Designing a minibinder against cytidylate kinase

The target is cytidylate kinase from Thermodesulfobacteriota: MPENITITISRQMGSGGSHIGQKLASNLGFKYVDREIVRQVANHLKEEESLLMERDERVMSPWERILNAFSLCAPETGHVPPVRPLLDEDLFAVEAMIIRKIASHGSAVIVGRGAFHILEKHPGLIKVFLHASPEFRIRRVMDIFHITDYEKAKILTENSDKQRGKFIKSIARIEWMNTTNYHLSIDTGVVGFTDACEMILRRARSMLANP

The starting binder has 94 residues: MAKKKKKKKKSEDQRPFLLQLLNQLEFILSILKDILKEDLSSSDGDDDEDEEPKRLIQIVKELKKVAKKMKKELEAEGDDDDDDDDEDDFFDDD

Co-folded model of the target and the binder:
């Protein structure tokens, strides 16, 4: 029986995680999931449950709910998603449940902090960490989010990575950039996105070929 | 020939991203619906807890329907909206 293969991508902001993750999913025929969207869905439902308890008749239209979730998770539109503060244990439990169900449902590429830890006991896991020099990442953030102020992009990039490190430390008590946490650690600024994707594809295809 | 930075068309440049986002959303909502249904089937006589999961399941179903509808609209825009825009046929009366 072939097992599901799950590729988790942890990354420094601006190192190409979403791009590489989407290319991996497309090439392998896997589902692509950004963990931040999972978080926003879970958070939206938690807020809806609270609103329903207070105001039964003020349920937003389904369209407005989608737009609210969408507007918070649109990194390609020039909106920079805010880094949420520290761990909400109830929200994290729901996110982890969704992530585990995704991994058991079928093969997937999951981009986002903490997925490698949530799934560390799942069979068929490929844990990937993507990084690049600060200059490479800041310039890429400027391009993707249409930020013309270099210092603004630098602060955003550094704060995002700091919050990712704090999050991982709070749930797993490890340093998130330690290469021993992962099966593959790739400097995408040096090897390029195409070669980084091919390295990960080779590992995934090798696992698929070993029944 | 001078290469120049093209003005970004926010709505047009964002269509593939929006479709990707809606695909993810639809999939995640489907997963969440399955989780909620599993909770419901494991509780068999407790009436009070059944009400809350049923309401959440209905909200998830409505969100999936909206995401699917938006996805179809975006695919039609990129796919051949222009086939339905035979404006030459509509304006040949003059």
């Amino acid at each position: 029986m072939p097992e599901n293969i799950t590729i988790t991508i942890s990354r420094q902001m601006g190192s190409g995680g979403s791009h590489i993750g989407q290319k991996l999913a497309s090439n392998l025929g896997f589902k692509y999931v950004d963990r931040e969207i999972v978080r926003q869905v879970a958070n939206h439902l938690k807020e809806e449950e609270s609103l329903l308890m207070e105001r039964d008749e003020r349920v937003m239209s389904p369209w407005e709910r989608i737009l609210n979730a969408f507007s918070l998770c649109a990194p390609e539109t020039g909106h920079v998603p805010p880094v949420r503060p520290l761990l909400d244990e109830d929200l994290f439990a729901v996110e982890a449940m969704i992530i585990r169900k995704i991994a058991s449902h079928g093969s997937a590429v999951i981009v986002g902090r903490g997925a490698f830890h949530i799934l560390e006991k799942h069979p068929g896991l490929i844990k990937v960490f993507l990084h690049a020099s600060p200059e490479f990442r800041i310039r890429r953030v400027m391009d993707i989010f249409h930020i013309t102020d270099y210092e603004k992009a630098k602060i955003l990039t550094e704060n995002s990575d700091k919050q990712r490190g704090k999050f991982i430390k709070s749930i797993a008590r490890i340093e998130w950039m330690n290469t021993t946490n992962y099966h593959l650690s790739i400097d995408t600024g040096v090897v390029g996105f195409t070669d980084a994707c091919e390295m990960i594809l080779r590992r995934a295809r090798s696992m698929l070929a070993n029944p | 020939m001078a290469k120049k930075k093209k003005k970004k068309k926010k709505s047009e440049d964002q269509r593939p991203f929006l479709l990707q986002l809606l695909n993810q959303l639809e999939f995640i909502l489907s997963i969440l619906k399955d989780i909620l249904k599993e909770d419901l089937s494991s509780s068999d006589g407790d009436d009070d807890e059944d009400e809350e999961p049923k309401r959440l399941i209905q909200i998830v179903k409505e969100l999936k329907k909206v995401a699917k509808k938006m996805k179809k609209e975006l695919e039609a825009e990129g796919d051949d909206d222009d086939d339905d825009d035979d404006e030459d046929d509509f304006f040949d009366d003059d």

The site is mostly helical, with a strand running from target Lys31 to Asp34. The binder's first helix lies against this strand and nearby helical residues, including target Ile37, Val41, Ile98 and Ile102. Its second helix reaches target Leu45, Pro62 and Trp63. Nothing here is measured: all structures and outcomes are computed.

Each design makes substitutions in the parent sequence, the best binder found up to that point.

1. Leu21Pro, Phe27Met and Leu32Asn alter the first helix. Leu21 rests on target Ile37 and Phe70, Phe27 on target Lys31, Val33, Ile102 and His105, and Leu32 on target Leu45 and Ile98. In the prediction, the set seems to diminish affinity sharply. No reliable complex emerges. Proline may disrupt the helix, and asparagine is a poor partner for hydrocarbon side chains.

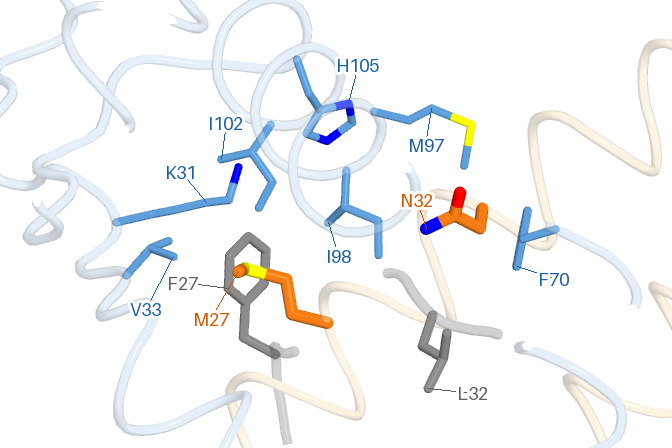
Phe27Met and Leu32Asn near target Val33, Ile98 and Ile102, with old side chains gray, new ones orange and target residues blue. Throughout, dashed lines are the polar contacts of just the one model drawn; the discussion ignores those that don't recur across predictions.

2. Leu21Gln and Leu32Glu replace the same leucines, while Val66Ala shortens a residue touching target Trp63. Per the model, this combination probably impairs recognition severely. The binder's placement becomes uncertain, plausibly because polar groups give up favorable contact with water to enter nonpolar patches.

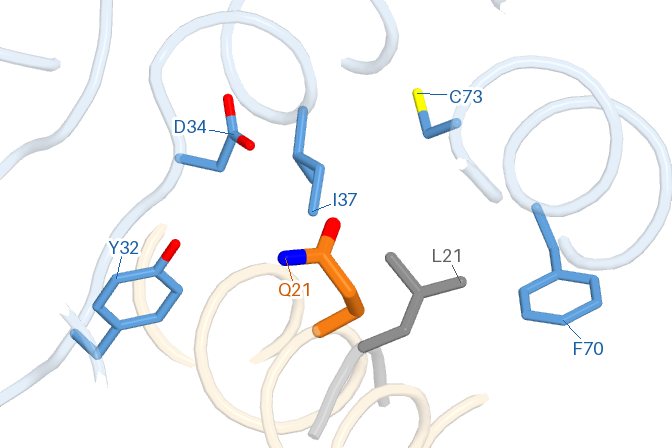
Leu21Gln, laid onto the parent's pose, near target Ile37 and Phe70.

3. Phe17Lys changes a ring lying on target Phe70, Ala74 and Thr77; Phe27Tyr and Val66Asn change residues beside target His105 and Trp63, respectively. Predicted binding goes down, and the binder shifts. Tyr27 keeps most of its packing and hydrogen-bonds to target His105, and Asn66 still meets Trp63, but Lys17 only grazes target Glu76 and Thr77. The lost aromatic packing may outweigh the new hydrogen bond.

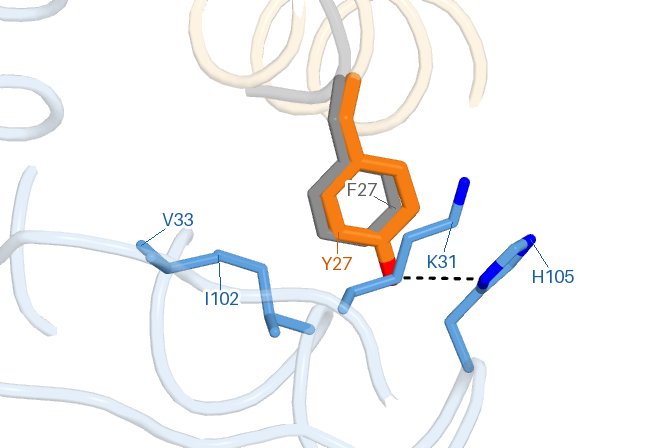
Phe27Tyr among target Lys31, Val33, Ile102 and His105.

4. Phe17Leu comes with Ile31Tyr and Glu52Leu. Besides the Phe17 patch, these affect Ile31's packing on target Lys101, Ile102 and His105, and Glu52's closeness to the like-charged target Glu49. When they enter the parent sequence, modelled binding declines steeply. No dependable pose is found. Tyrosine may be too bulky for position 31, though its effect is not isolated.

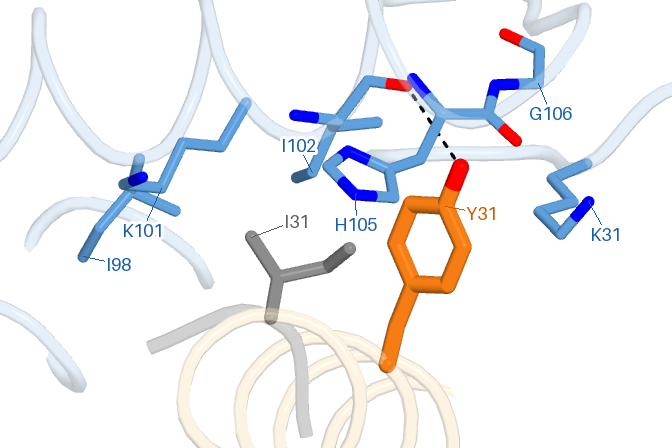
Ile31Tyr near target Lys101, Ile102 and His105.

5. Gln24Asn shortens a residue that packs on target Tyr32 and Ile37 and hydrogen-bonds to the backbone of target Asp34. Glu52Leu again removes the charge near target Glu49, and Ala67Leu changes a residue without steady contact. The trio seems to diminish predicted affinity. Asn24 keeps those interactions, Leu52 packs on target Glu49 and Leu52, and Leu67 stays clear. The binder shifts, bringing its Leu25 onto target Ile37, but the contacts do not explain the decline.

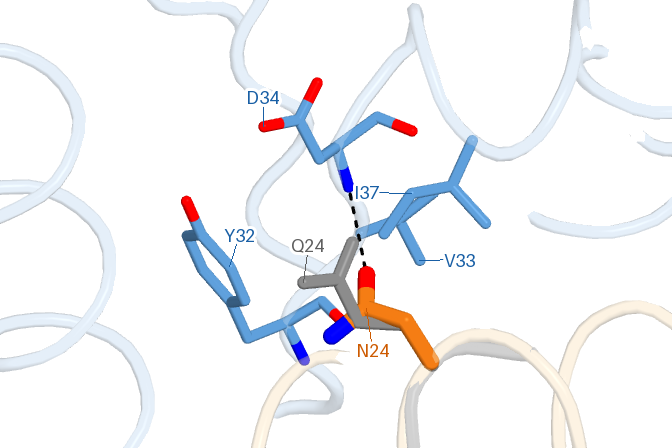
Gln24Asn beside target Tyr32, Val33, Asp34 and Ile37.

6. Gln14Asn and Leu29Ser change residues that brush target Glu76 and Val41, respectively, and Glu52Lys reverses the charge near target Glu49. Per the model, recognition probably stays intact. Asn14 packs on Glu76, Ser29 makes no steady contact, and Lys52 hardly reaches Glu49. An opposite charge may offer little unless it settles close to its partner.

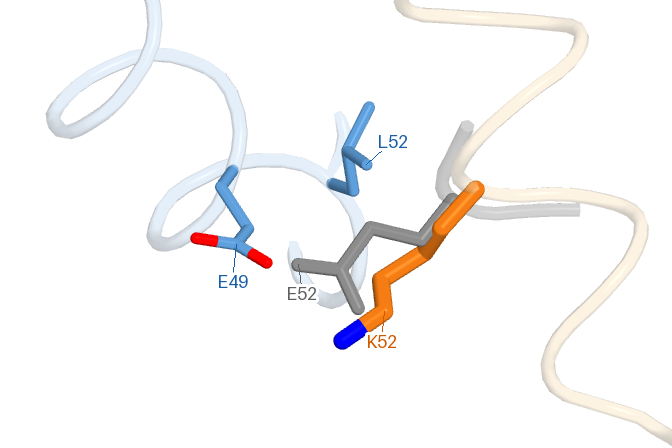
Glu52Lys near target Glu49 and Leu52.

7. Leu18Val changes a residue with no steady contact, Phe27Leu replaces the ring between the target's strand and His105, and Leu32Lys replaces the leucine on target Leu45 and Ile98. Expected binding goes far down, with no trustworthy pose. Asparagine, glutamate and lysine at position 32 have all accompanied this result, suggesting a need for a nonpolar residue, although none appears alone.

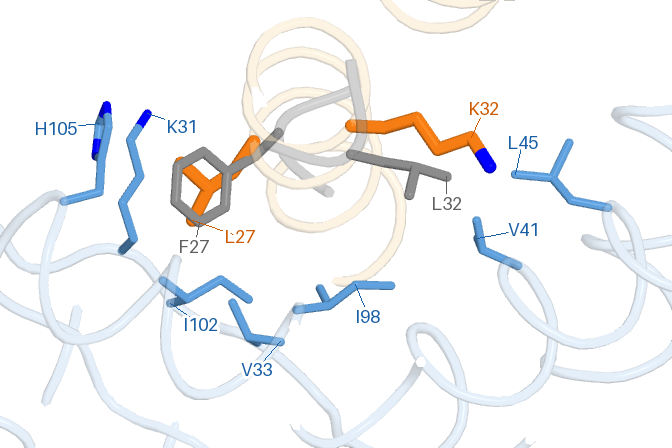
Phe27Leu and Leu32Lys, laid onto the parent's pose, near target Val33, Leu45, Ile98 and Ile102.

8. Leu18Met and Glu62Asp alter residues lacking steady contacts, and Gln20Leu alters one that skims target Gln22 and Tyr32. With these in the parent sequence, computed binding holds steady, so the parent is kept. Leu20 packs on both neighbors, Met18 grazes target Leu67 and Phe70, and Asp62 stays clear. Added contact at the rim apparently need not help.

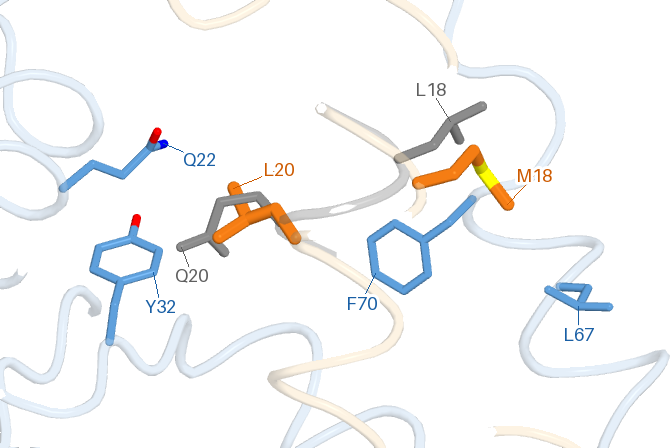
Gln20Leu and Leu18Met near target Gln22, Tyr32, Leu67 and Phe70.

9. Leu29Tyr enlarges the residue brushing target Val41, while Asp39Glu and Glu49Asp swap acids that have no steady contacts. Together they seem to enhance predicted affinity, and all are carried into a new parent sequence. Tyr29 packs on Val41, and Glu39 just reaches target Met97. As the binder shifts, its Leu56 gains target Leu45 and Leu52, while its Leu25 and Val60 lose target Ile66 and Leu45, respectively. The ring may fill space that leucine leaves open, though the credit is shared.

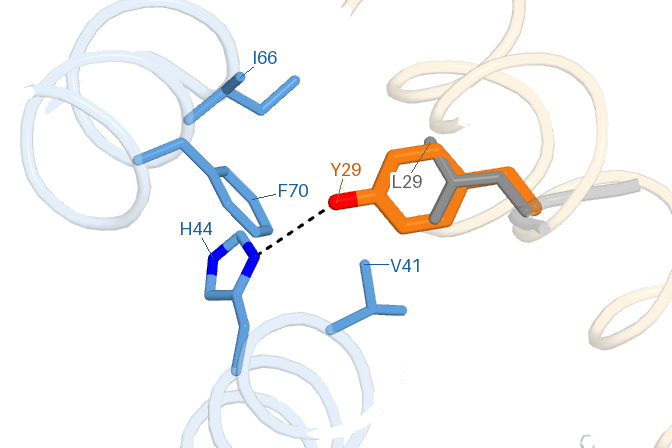
Leu29Tyr near target Val41, His44, Ile66 and Phe70.

10. Tyr29Leu removes the ring from target Val41, Asp34Asn changes a residue grazing target Lys101, and Met70Val shortens one on target Trp63. Per the model, these probably impair recognition. The binder adopts a different pose, where Asn34 hydrogen-bonds to target His105 and Val70 still touches Trp63. Leu29 has no steady contact, which fits a benefit from tyrosine's longer reach.

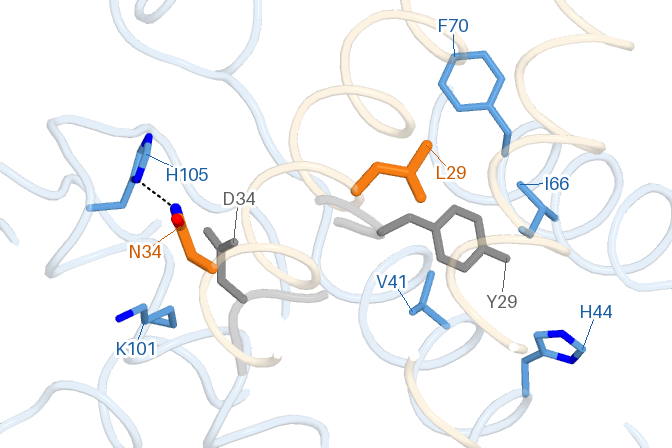
Tyr29Leu and Asp34Asn near target Val41, Lys101 and His105.

11. Gln24Val replaces the residue hydrogen-bonded to the target's strand, Tyr29Phe removes the hydroxyl from the ring on target Val41, and Glu38Asp shortens the salt-bridge partner of target Lys101. Predicted binding drops heavily. The ring contact and salt bridge survive, but Val24 loses target Val33 and cannot make the side-chain hydrogen bond to target Asp34, a plausible cause. Binder Leu56 also leaves target Leu45, and binder Arg55 approaches the like-charged target Arg55.

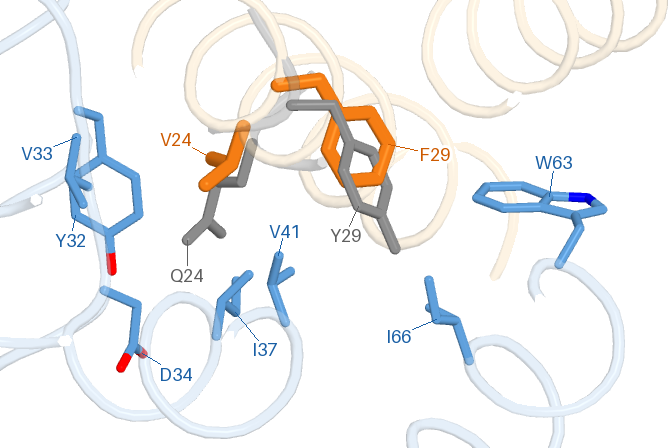
Gln24Val and Tyr29Phe near target Val33, Asp34, Ile37 and Val41.

12. Arg55Trp, Ile59Val and Met70Trp alter the second helix, where Arg55 touches target Leu52, Ile59 target Glu48 and Leu52, and Met70 target Trp63. When they are introduced, modelled binding declines greatly. Trp55 moves to target Glu49, Val59 meets target Leu45 and Glu48, and Trp70 stays on Trp63. The bulky rings may displace the binder, since it shifts and its Phe17, Tyr29 and Leu56 lose target Pro75, Val41 and Leu52, respectively.

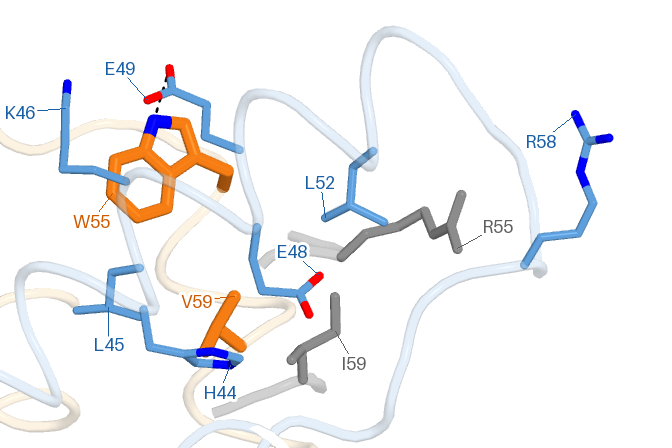
Ile59Val and Arg55Trp near target Leu45, Glu48, Glu49 and Leu52.

13. Phe27Val shrinks the residue spanning target Val33 and Ile102, Glu39Trp enlarges one skimming target Met97, and Met70Trp again changes a partner of target Trp63. These seem to diminish predicted affinity drastically, leaving no credible pose. Methionine, leucine and valine at position 27 all coincide with a lost pose, whereas tyrosine retains one. This hints that a ring matters, though other substitutions accompany each.

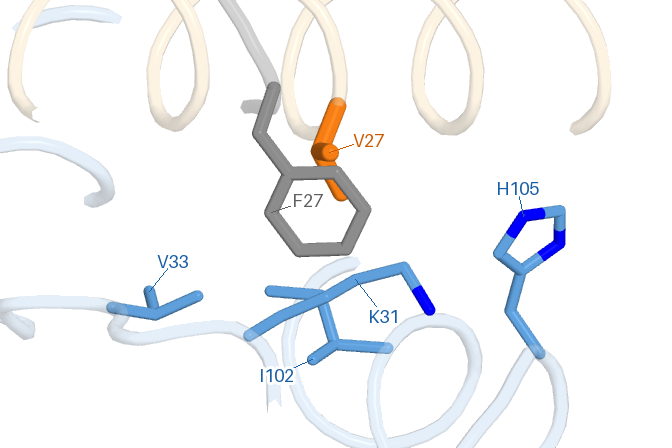
Phe27Val among target Lys31, Val33, Ile102 and His105.

14. Glu52Met replaces an acid that now packs on target Met53, while Pro53Leu and Asp86Asn change residues without steady contacts. Per the model, these probably enhance recognition, and all pass into the parent sequence. Met52 packs on target Glu49, Leu52 and Met53; binder Leu56 gains target Glu48, and binder Ile59 gains target Pro62. The other new residues stay clear, although removing proline may steady the second helix. Methionine's flexible, uncharged chain may suit this patch, but leucine here accompanies declines in designs 4 and 5, so nonpolar character is no guarantee.

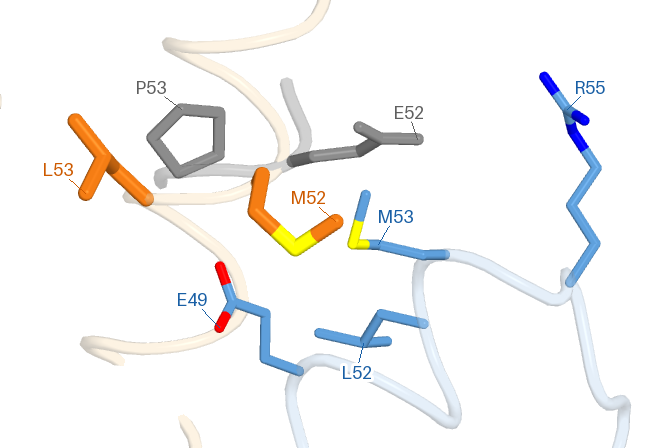
Glu52Met and Pro53Leu near target Glu49, Leu52 and Met53.

15. Ile28Glu, Ile35Pro and Ile59Leu replace isoleucines. Ile28 sits on target Ile37, Val38 and Val41, Ile35 on target Met97, Ile98 and Lys101, and Ile59 on target Glu48 and Pro62. Expected binding falls sharply, and the binder cannot be placed reliably. A buried charge and a proline within the first helix are both plausible causes.

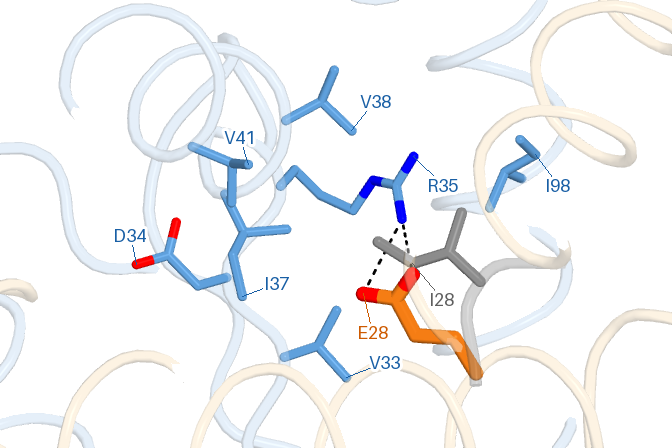
Ile28Glu near target Val33, Ile37, Val38 and Val41.

The best binder is design 14, carrying Leu29Tyr, Asp39Glu, Glu49Asp, Glu52Met, Pro53Leu and Asp86Asn. Its interface is modelled with confidence, and it is predicted to bind far better than the starting sequence.

Its sequence is: MAKKKKKKKKSEDQRPFLLQLLNQLEFIYSILKDILKEELSSSDGDDDDDEMLKRLIQIVKELKKVAKKMKKELEAEGDDDDDDDNEDDFFDDD

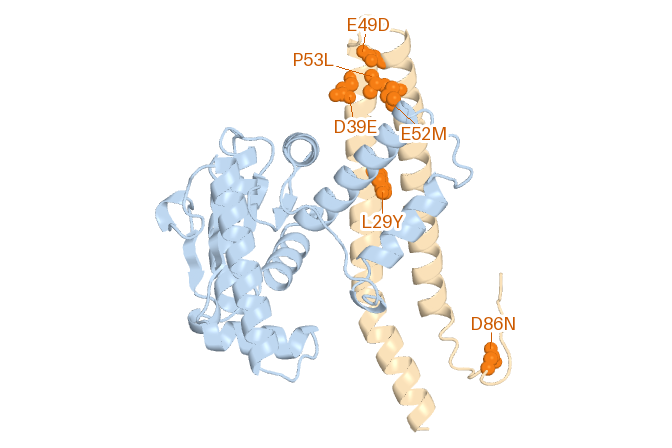
The final complex, with the target pale blue, the binder pale orange and side chains that differ from the start as orange spheres.

The predictions favor a first helix with an unbroken nonpolar face: binder Leu21, Ile28, Leu32 and Ile35 cover target Phe70, Ile37, Val41, Leu45 and Ile98, while binder Ile31 meets target Ile102. They favor aromatic rings at binder position 27, between target Val33 and His105, and position 29, where tyrosine reaches target Val41 and Ile66. Binder Gln24 supplies a hydrogen bond to the target's Asp34 backbone, and binder Glu38 pairs with target Lys101.

On the second helix, the favored design places Met52, Leu56 and Ile59 along the target surface from Leu45 to Pro62, with binder Leu63 and Val66 against target Trp63. The predictions disfavor polar or charged residues in the nonpolar face, proline within the first helix, loss of the ring at position 27, and tryptophan at positions 55 or 70. Because substitutions always come in groups, each preference remains an inference.